The target is a cullin N-terminal domain-containing protein from Coptis chinensis, possibly represented here by a single domain.

Target sequence: MKLEPLKNVGLLCFHDLVYEKVKVSVKDVVICLINREREGELIDRALLKDVSDVFVEMGMGGMYCYENDFEAALLDDTSTYYCIKGNKWIEEDSCELYMLKVEECLRLEKDRVLSYLHSSSEQKVLERVQQQLYVKLQTRQCLENERSQLENEHSRLLFSSLRID

The site is largely helical and hydrophobic, with a few charged residues. The binder is a 65-residue minibinder that approaches it through its first two helices.

Starting sequence: MSESDKVDRRREKYKEFFEKFLKKLGENDPDDLLSLLIRAKKAFILADDDDDDDDELFDELLRSI

Co-folded model of the target and the binder:
Amino acid sequence: MKLEPLKNVGLLCFHDLVYEKVKVSVKDVVICLINREREGELIDRALLKDVSDVFVEMGMGGMYCYENDFEAALLDDTSTYYCIKGNKWIEEDSCELYMLKVEECLRLEKDRVLSYLHSSSEQKVLERVQQQLYVKLQTRQCLENERSQLENEHSRLLFSSLRID
Amino acid sequence: MSESDKVDRRREKYKEFFEKFLKKLGENDPDDLLSLLIRAKKAFILADDDDDDDDELFDELLRSI
């Protein structure tokens, strides 16, 4: 039986002996560093690019490892992070300032993907940020419309009860 | 040396590296963990090239741990 080239043996050994045993810890550390960068801390982006590439390379031509071992958790964390930020900002800021913060978050998250994540994550990350931040604004608008409708209905009922003649 | 013996010798070297790597992993420094992962990848993958430098790169990594 003919053996595979020695290059493939190293890749398979790294996968089986290292990656499969440390991938959860590595994912947790990377996501922690991303959140520290979101808070303004400087991080080693070149190192994170190399680590992101490990998740891609372990799929050996496919994206399965990147998507299942890293990206799924990244997207969930992104939703959680911006849910918390949006709750705080919607209470503290005017609508105009809130929207400026949303635009800045989208710009920074796009830059992050371009710098050290796989390009397939861009749309997914931006959609999670938008979903979390725009939903807060939409809820605020919906509640104001309902209040206005209730005030109008109250006025109509009052005029109805004041019948003349 | 047979191809089977060559593969077995490589597996023993990788096992030795792995045991040292796990010991280092328990030290809980996040930047060191990621850096060590990347160095391990380079040693495992580049050491599989068909040249004499394979053992030197792997031995250098083992010394650095």
């Amino acid at each position: 039986m003919k053996l595979e080239p020695l290059k493939n043996v190293g890749l398979l050994c790294f996968h089986d002996l290292v990656y499969e045993k440390v991938k959860v810890s590595v994912k947790d550390v990377v996501i922690c560093l991303i959140n520290r960068e979101r808070e303004g801390e400087l991080i080693d982006r070149a190192l994170l690019k190399d680590v992101s590439d490990v998740f891609v390379e372990m799929g050996m031509g496919g994206m399965y490892c990147y998507e299942n071992d890293f990206e799924a958790a990244l997207l969930d964390d992104t939703s959680t992070y911006y849910c918390i930020k949006g709750n705080k900002w919607i209470e503290e800021d005017s609508c105009e300032l809130y929207m400026l913060k949303v635009e800045e978050c989208l710009r920074l998250e796009k830059d992050r993907v371009l710098s050290y994540l796989h390009s397939s994550s861009e749309q997914k990350v931006l959609e999670r940020v938008q979903q979390q931040l725009y939903v807060k604004l939409q809820t605020r608008q919906c509640l104001e419309n309902e209040r206005s409708q209730l005030e109008n209905e109250h006025s109509r009922l009052l005029f109805s009860s004041l019948r003349i003649d | 040396m047979s191809e089977s013996d060559k593969v077995d010798r490589r597996r023993e070297k990788y096992k030795e590296f792995f045991e040292k790597f796990l010991k280092k992993l328990g030290e809980n420094d996040p930047d060191d963990l990621l850096s060590l992962l990347i160095r391990a990848k380079k040693a495992f993958i580049l050491a599989d090239d068909d040249d004499d430098d394979d053992d030197e790169l792997f031995d250098e990594l083992l010394r650095s741990i």

All structures and outcomes are computed, not measured in the laboratory. Each candidate is compared with the parent sequence, the best design so far, and its mutations are carried forward only if it replaces that parent.

## Candidate 1: K6N and R10S

K6N and R10S may leave the binder about as potent as the parent sequence, according to the prediction. In helix 1, K6 rests against target L6 and R10 grazes it; neither shorter replacement keeps a steady contact. These peripheral interactions appear dispensable.

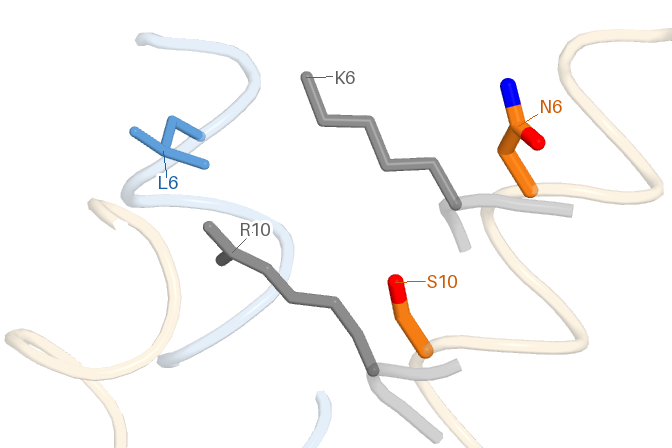
K6N and R10S near target L6, with old side chains in gray, new ones in orange and target residues in blue. Throughout, dashed lines are the polar contacts of just the one model drawn; the text counts only contacts that most of the models share.

## Candidate 2: F44Y and I45L

For F44Y with I45L, the predicted verdict is better binding, and both are carried forward. In helix 2, F44 contacts target F14 and V18, whereas Y44 meets G10, L11, F14 and M58 and hydrogen-bonds to E57. L45 loses the isoleucine's contact with target L11. Tyrosine plausibly suits this border between hydrophobic and acidic surface, although its effect is not isolated.

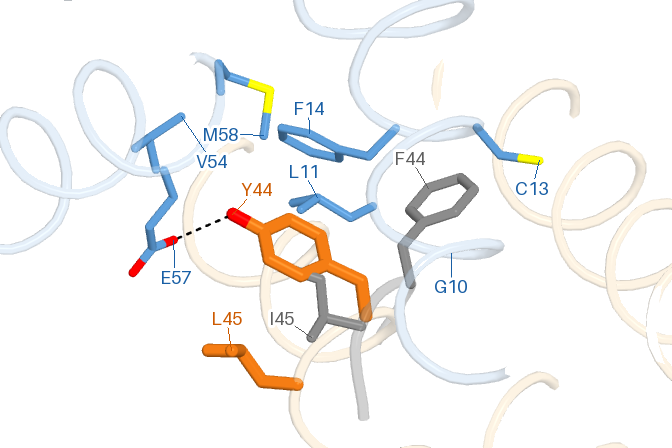
F44Y and I45L beside target G10, L11, F14, E57 and M58.

## Candidate 3: V7S and Y14E

Of the parent sequence and the V7S/Y14E variant, the better predicted binder is the parent. S7 gives up valine's contacts with target L6 and V9. E14 leaves the tyrosine's patch on target V9, G10 and C13 for L17, and the pose shifts. Polar replacements probably deprive helix 1 of its hydrophobic footing.

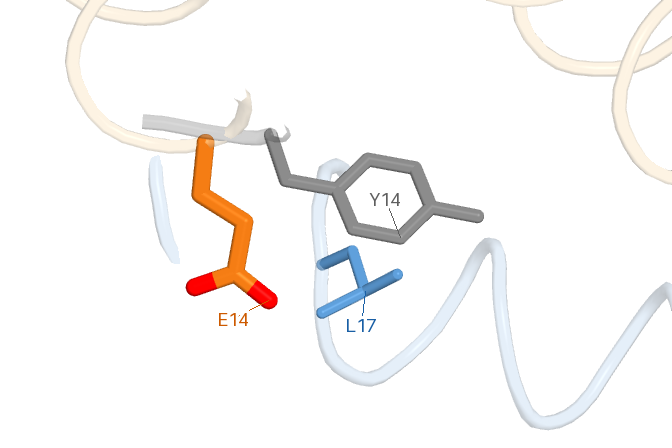
Y14E near target L17, with the old binder laid onto the new pose.

## Candidate 4: L22K and L33Y

As a result of L22K and L33Y, predicted affinity is lost. L22 lies against target V18 and K21; lysine keeps only K21, bringing two positive charges together. In helix 2, Y33 retains target S25 but loses V26. Repulsion and reduced packing may both contribute.

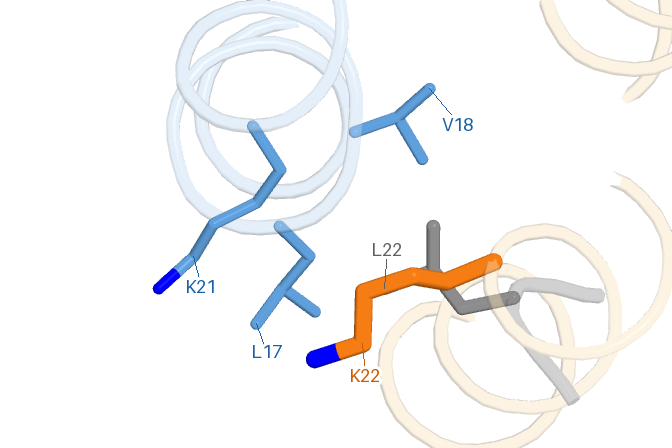
L22K beside target L17, V18 and K21.

## Candidate 5: E16K and K41Q

With E16K and K41Q, computed affinity increases, and the pair enters the parent sequence. Position 16 has no steady target contact either way. K41 touches target V54 and forms a salt bridge with E57, while Q41 hydrogen-bonds to E57 and lies against F14. Binder A40 also gains target F14, so closer packing there may offset the lost salt bridge.

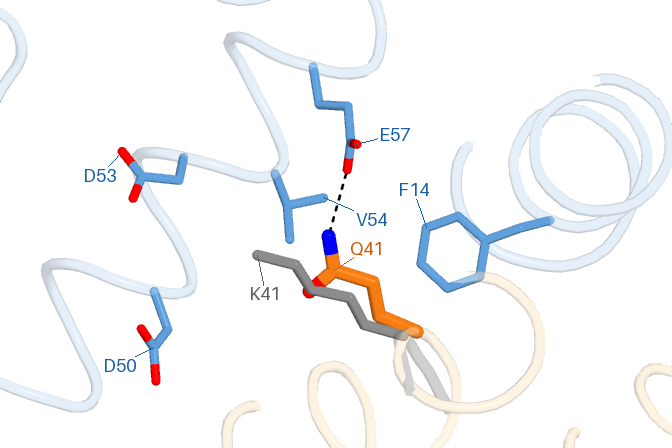
K41Q among target F14, D50, D53, V54 and E57.

## Candidate 6: K15I and F18L

K15I and F18L are expected to render the binder far less potent. I15 adds target C13 to the lysine's contact with L17. L18 keeps the phenylalanine's partners, target C13, F14, L17 and V18, but may fill the space less completely. Binder A40 also loses target F14.

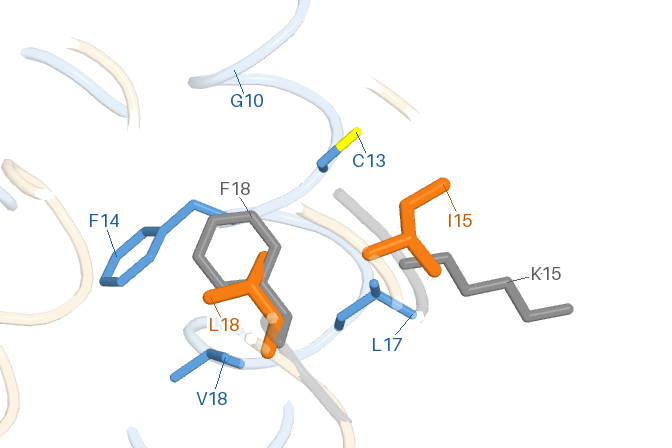
F18L and K15I against target C13, F14, L17 and V18.

## Candidate 7: Y14P and L22F

For Y14P with L22F, the prediction is far worse binding. Proline abandons target V9, G10 and C13 and, lacking a backbone amide hydrogen, may distort helix 1. F22 trades target V18 for L17 and V22 while keeping K21. The hydrogen bond from binder Y44 to target E57 also disappears.

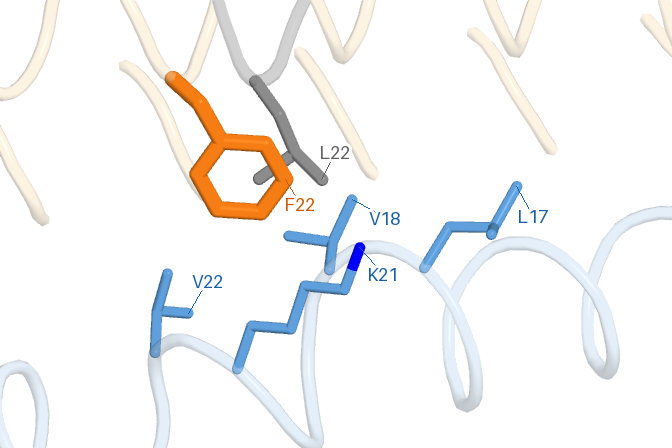
L22F near target L17, V18, K21 and V22.

## Candidate 8: I38L and Q41R

Between the parent sequence and the I38L/Q41R variant, neither is clearly the better predicted binder, so the parent stays. L38 keeps target D50 and V51 and adds L47. R41 exchanges glutamine's hydrogen bond and target F14 contact for V54 and salt bridges to D50 and E57. Exposed salt bridges often repay little more than their desolvation cost.

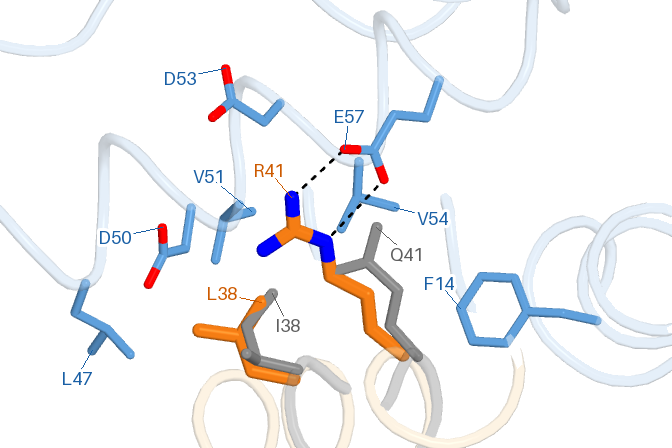
I38L and Q41R near target L47, D50, V51, V54 and E57.

## Candidate 9: L33V and Q41F

As a result of L33V and Q41F, much of the modelled affinity is lost. The shorter V33 no longer reaches target S25 or V26. F41 spreads over target L11, F14, V54, E57 and M58, but both it and binder Y44 now lack a hydrogen bond to E57. Covering a carboxylate without a polar partner may be costly.

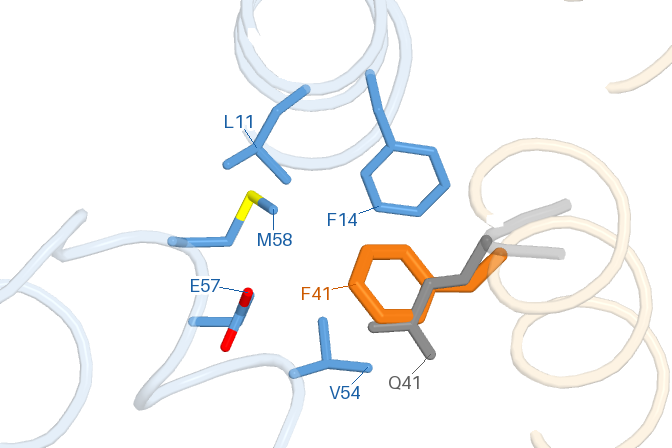
Q41F among target L11, F14, V54, E57 and M58.

## Candidate 10: F18W and L34I

With F18W and L34I, predicted affinity decreases sharply. W18 keeps target F14, L17 and V18 but loses C13. I34 meets the same target residues as leucine: V26, V29, V30, L47 and V51. Binder L37 and A40 lose target V26 and F14, respectively, suggesting that a larger ring or altered branching unsettles a close fit.

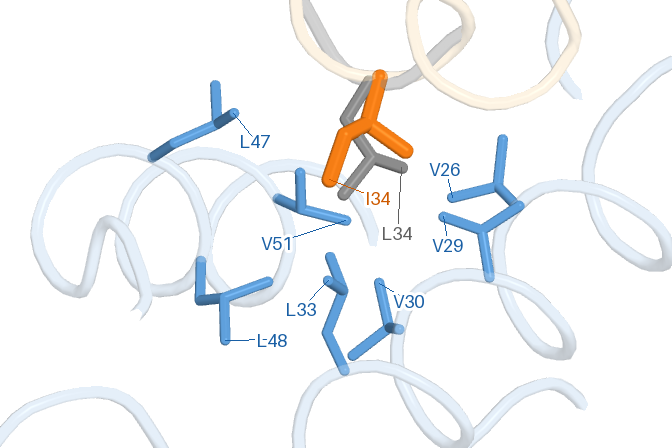
L34I beside target V26, V29, V30, L47 and V51.

## Candidate 11: Y44N and D49Y

Y44N and D49Y may make the binder far less potent, the prediction indicates. N44 retains only target G10, surrendering L11, F14 and the E57 hydrogen bond. In the following loop, Y49 loses the aspartate's contact with target L6. Asparagine is probably too short to replace either tyrosine's ring or its hydroxyl.

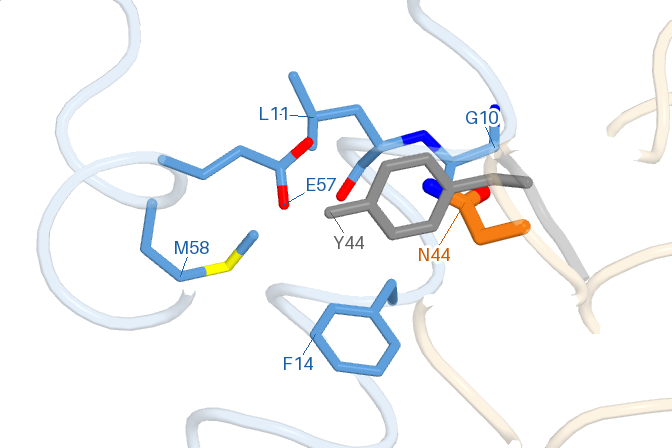
Y44N near target G10, L11, F14 and E57.

## Candidate 12: L34E and I38M

For L34E with I38M, the computed verdict is far worse binding. In the parent, L34 occupies the hydrophobic pocket around target V26, V30 and L47, and I38 meets D50 and V51. The variant cannot be placed reliably, so its contacts are unknown. Burying a charge in that pocket is a plausible cause.

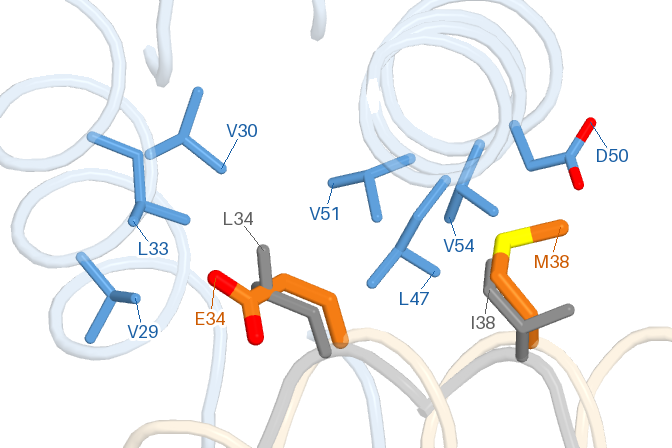
L34E and I38M near target V29, V30, L47, D50 and V51.

## Candidate 13: K15I and E56K

Of the parent sequence and the K15I/E56K variant, the better predicted binder is the variant, which becomes the parent. Position 15 still touches target L17, now with a fully hydrophobic side chain, while position 56, in helix 3, remains without steady contact. The unchanged contacts do not explain the gain. Its inclusion of K15I does point to F18L as the likelier liability in candidate 6.

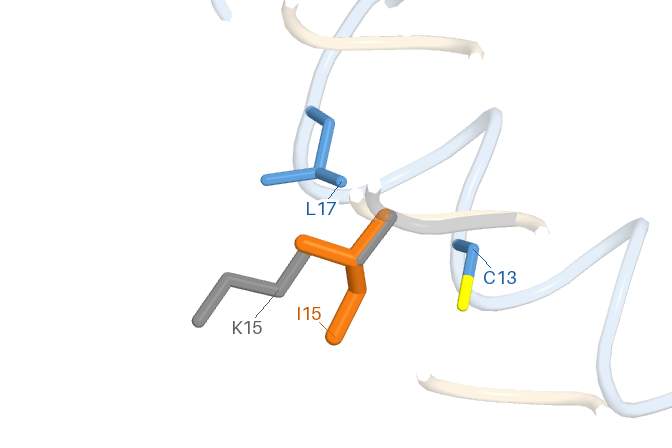
K15I beside target C13 and L17.

## Candidate 14: F18Y and Y44L

As a result of F18Y and Y44L, a large share of predicted affinity is lost. Y18 keeps target C13, F14, L17 and V18 but brings a hydroxyl into nonpolar surroundings. L44, like asparagine before it, retains only target G10 and loses the E57 hydrogen bond. Hydrophobicity alone seems insufficient at position 44.

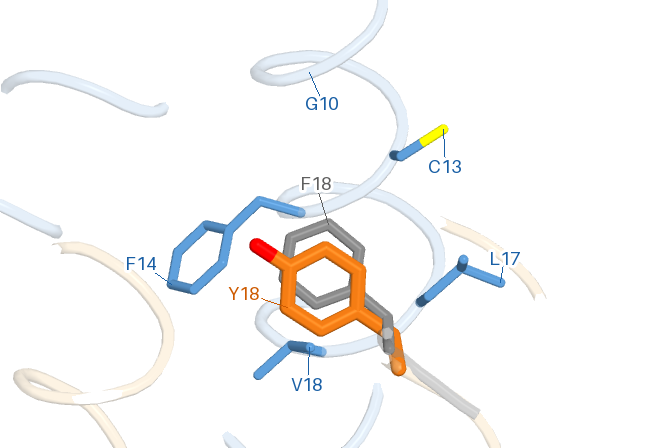
F18Y against target C13, F14, L17 and V18.

## Candidate 15: L37F and Q41S

With L37F and Q41S, expected affinity decreases. F37 extends leucine's contacts with target F14 and V26 to Y19, V22, V51 and V54. S41 keeps target F14 but makes no hydrogen bond to E57. Either the added bulk fits poorly or its contacts fail to compensate for that bond.

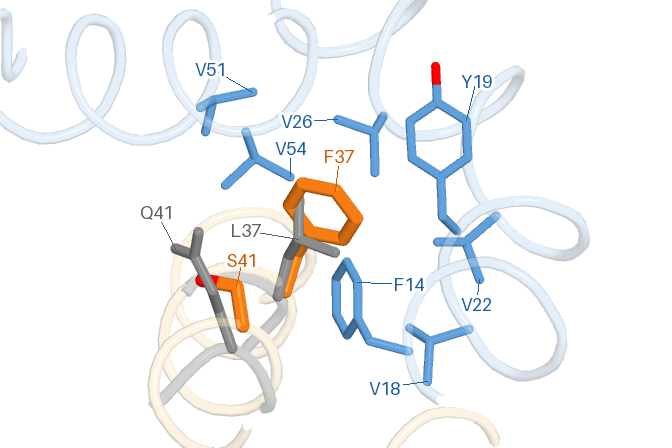
L37F and Q41S among target F14, Y19, V22, V26, V51 and V54.

## Candidate 16: I15F and Q41E

I15F and Q41E are predicted to render the binder far less potent. F15 touches target L17, just as isoleucine does. E41 stays against target F14 but replaces a hydrogen-bond donor with a negative charge beside E57, making repulsion the likelier explanation.

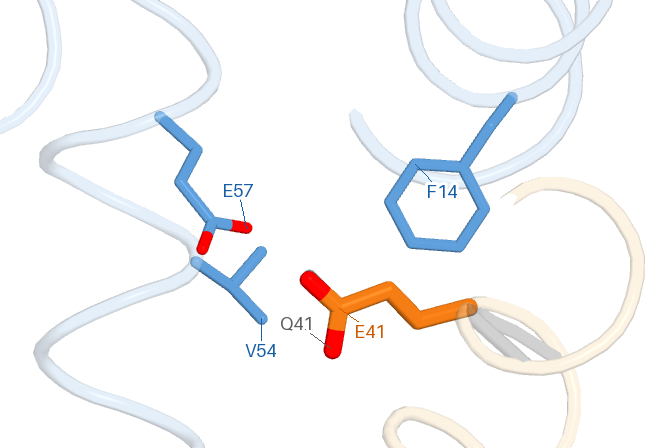
Q41E near target F14, V54 and E57.

## Candidate 17: Y14F and Q41H

For Y14F with Q41H, the prediction is far worse binding. Binder F14 preserves the tyrosine's contacts with target V9, G10 and C13. H41 keeps target F14 and the E57 hydrogen bond and adds V54, while binder Y44 loses its packing against E57. These modest changes do not account for so large a decline.

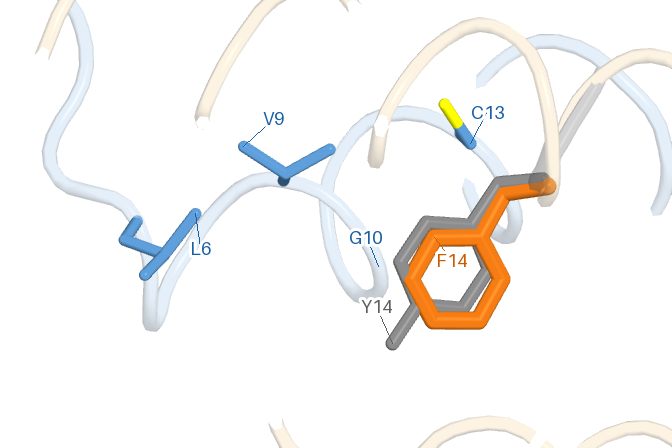
Y14F beside target L6, V9, G10 and C13.

## Candidate 18: Y14F and Q41R

Between the parent sequence and the Y14F/Q41R variant, neither is predicted to bind clearly better, and the parent stays. Binder F14 again covers target V9, G10 and C13. R41 leaves target F14 for V54 and salt bridges to D50, D53 and E57. Differing from candidate 17 only at position 41, this variant implicates histidine in that decline and suggests the Y14 hydroxyl is dispensable.

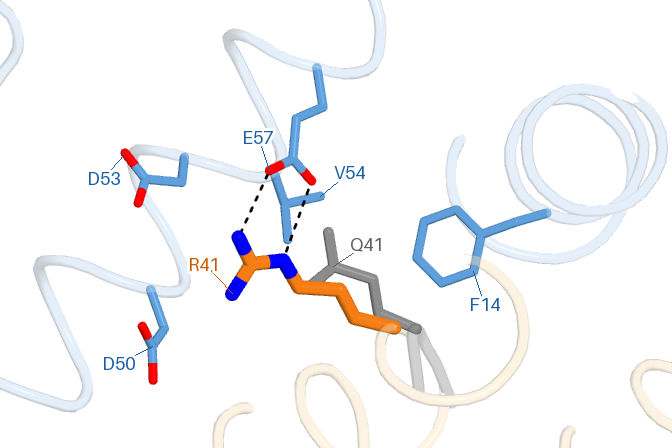
Q41R near target D50, D53, V54 and E57.

## What the target asks of a binder

The best design overall is candidate 13, which carries K15I, E16K, K41Q, F44Y, I45L and E56K. It has a confidently modelled interface and is predicted to bind far better than the starting design.

Final sequence: MSESDKVDRRREKYIKFFEKFLKKLGENDPDDLLSLLIRAQKAYLLADDDDDDDDKLFDELLRSI

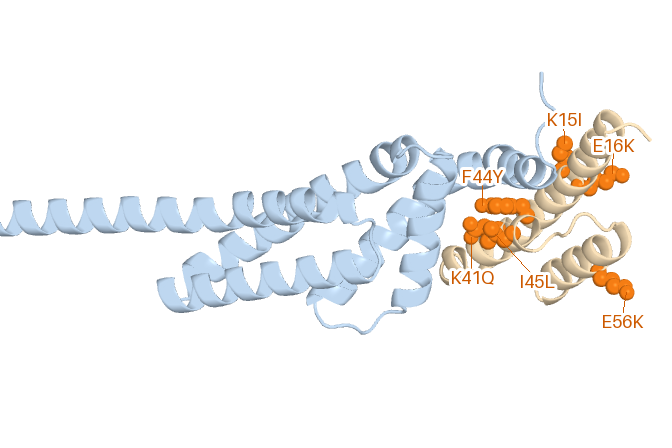
The final complex, with the target in pale blue, the binder in pale orange and side chains that differ from the start as orange spheres.

Because mutations come in pairs, most preferences at single positions are inferences. In helix 1, the predictions favor an aromatic ring at position 14 over target V9, G10 and C13, isoleucine at 15 against L17, and phenylalanine at 18 against C13, F14, L17 and V18. In helix 2, they favor leucines at 33, 34 and 37 around target V26, and isoleucine or leucine at 38 against V51. Near target E57, they favor tyrosine at 44, which combines packing with a hydrogen bond, and a long, flexible donor at 41, either glutamine or arginine.

The predictions disfavor charge in the pocket at position 34, like charges facing target K21 or E57, proline or glutamate at 14, smaller side chains at 44, and rings at 41. Even conservative replacements at 18 appear only in candidates that fare far worse. Additional contacts or salt bridges do not in themselves improve predicted binding; what the models appear to reward is a close hydrophobic fit around target F14, with suitable polar partners for E57.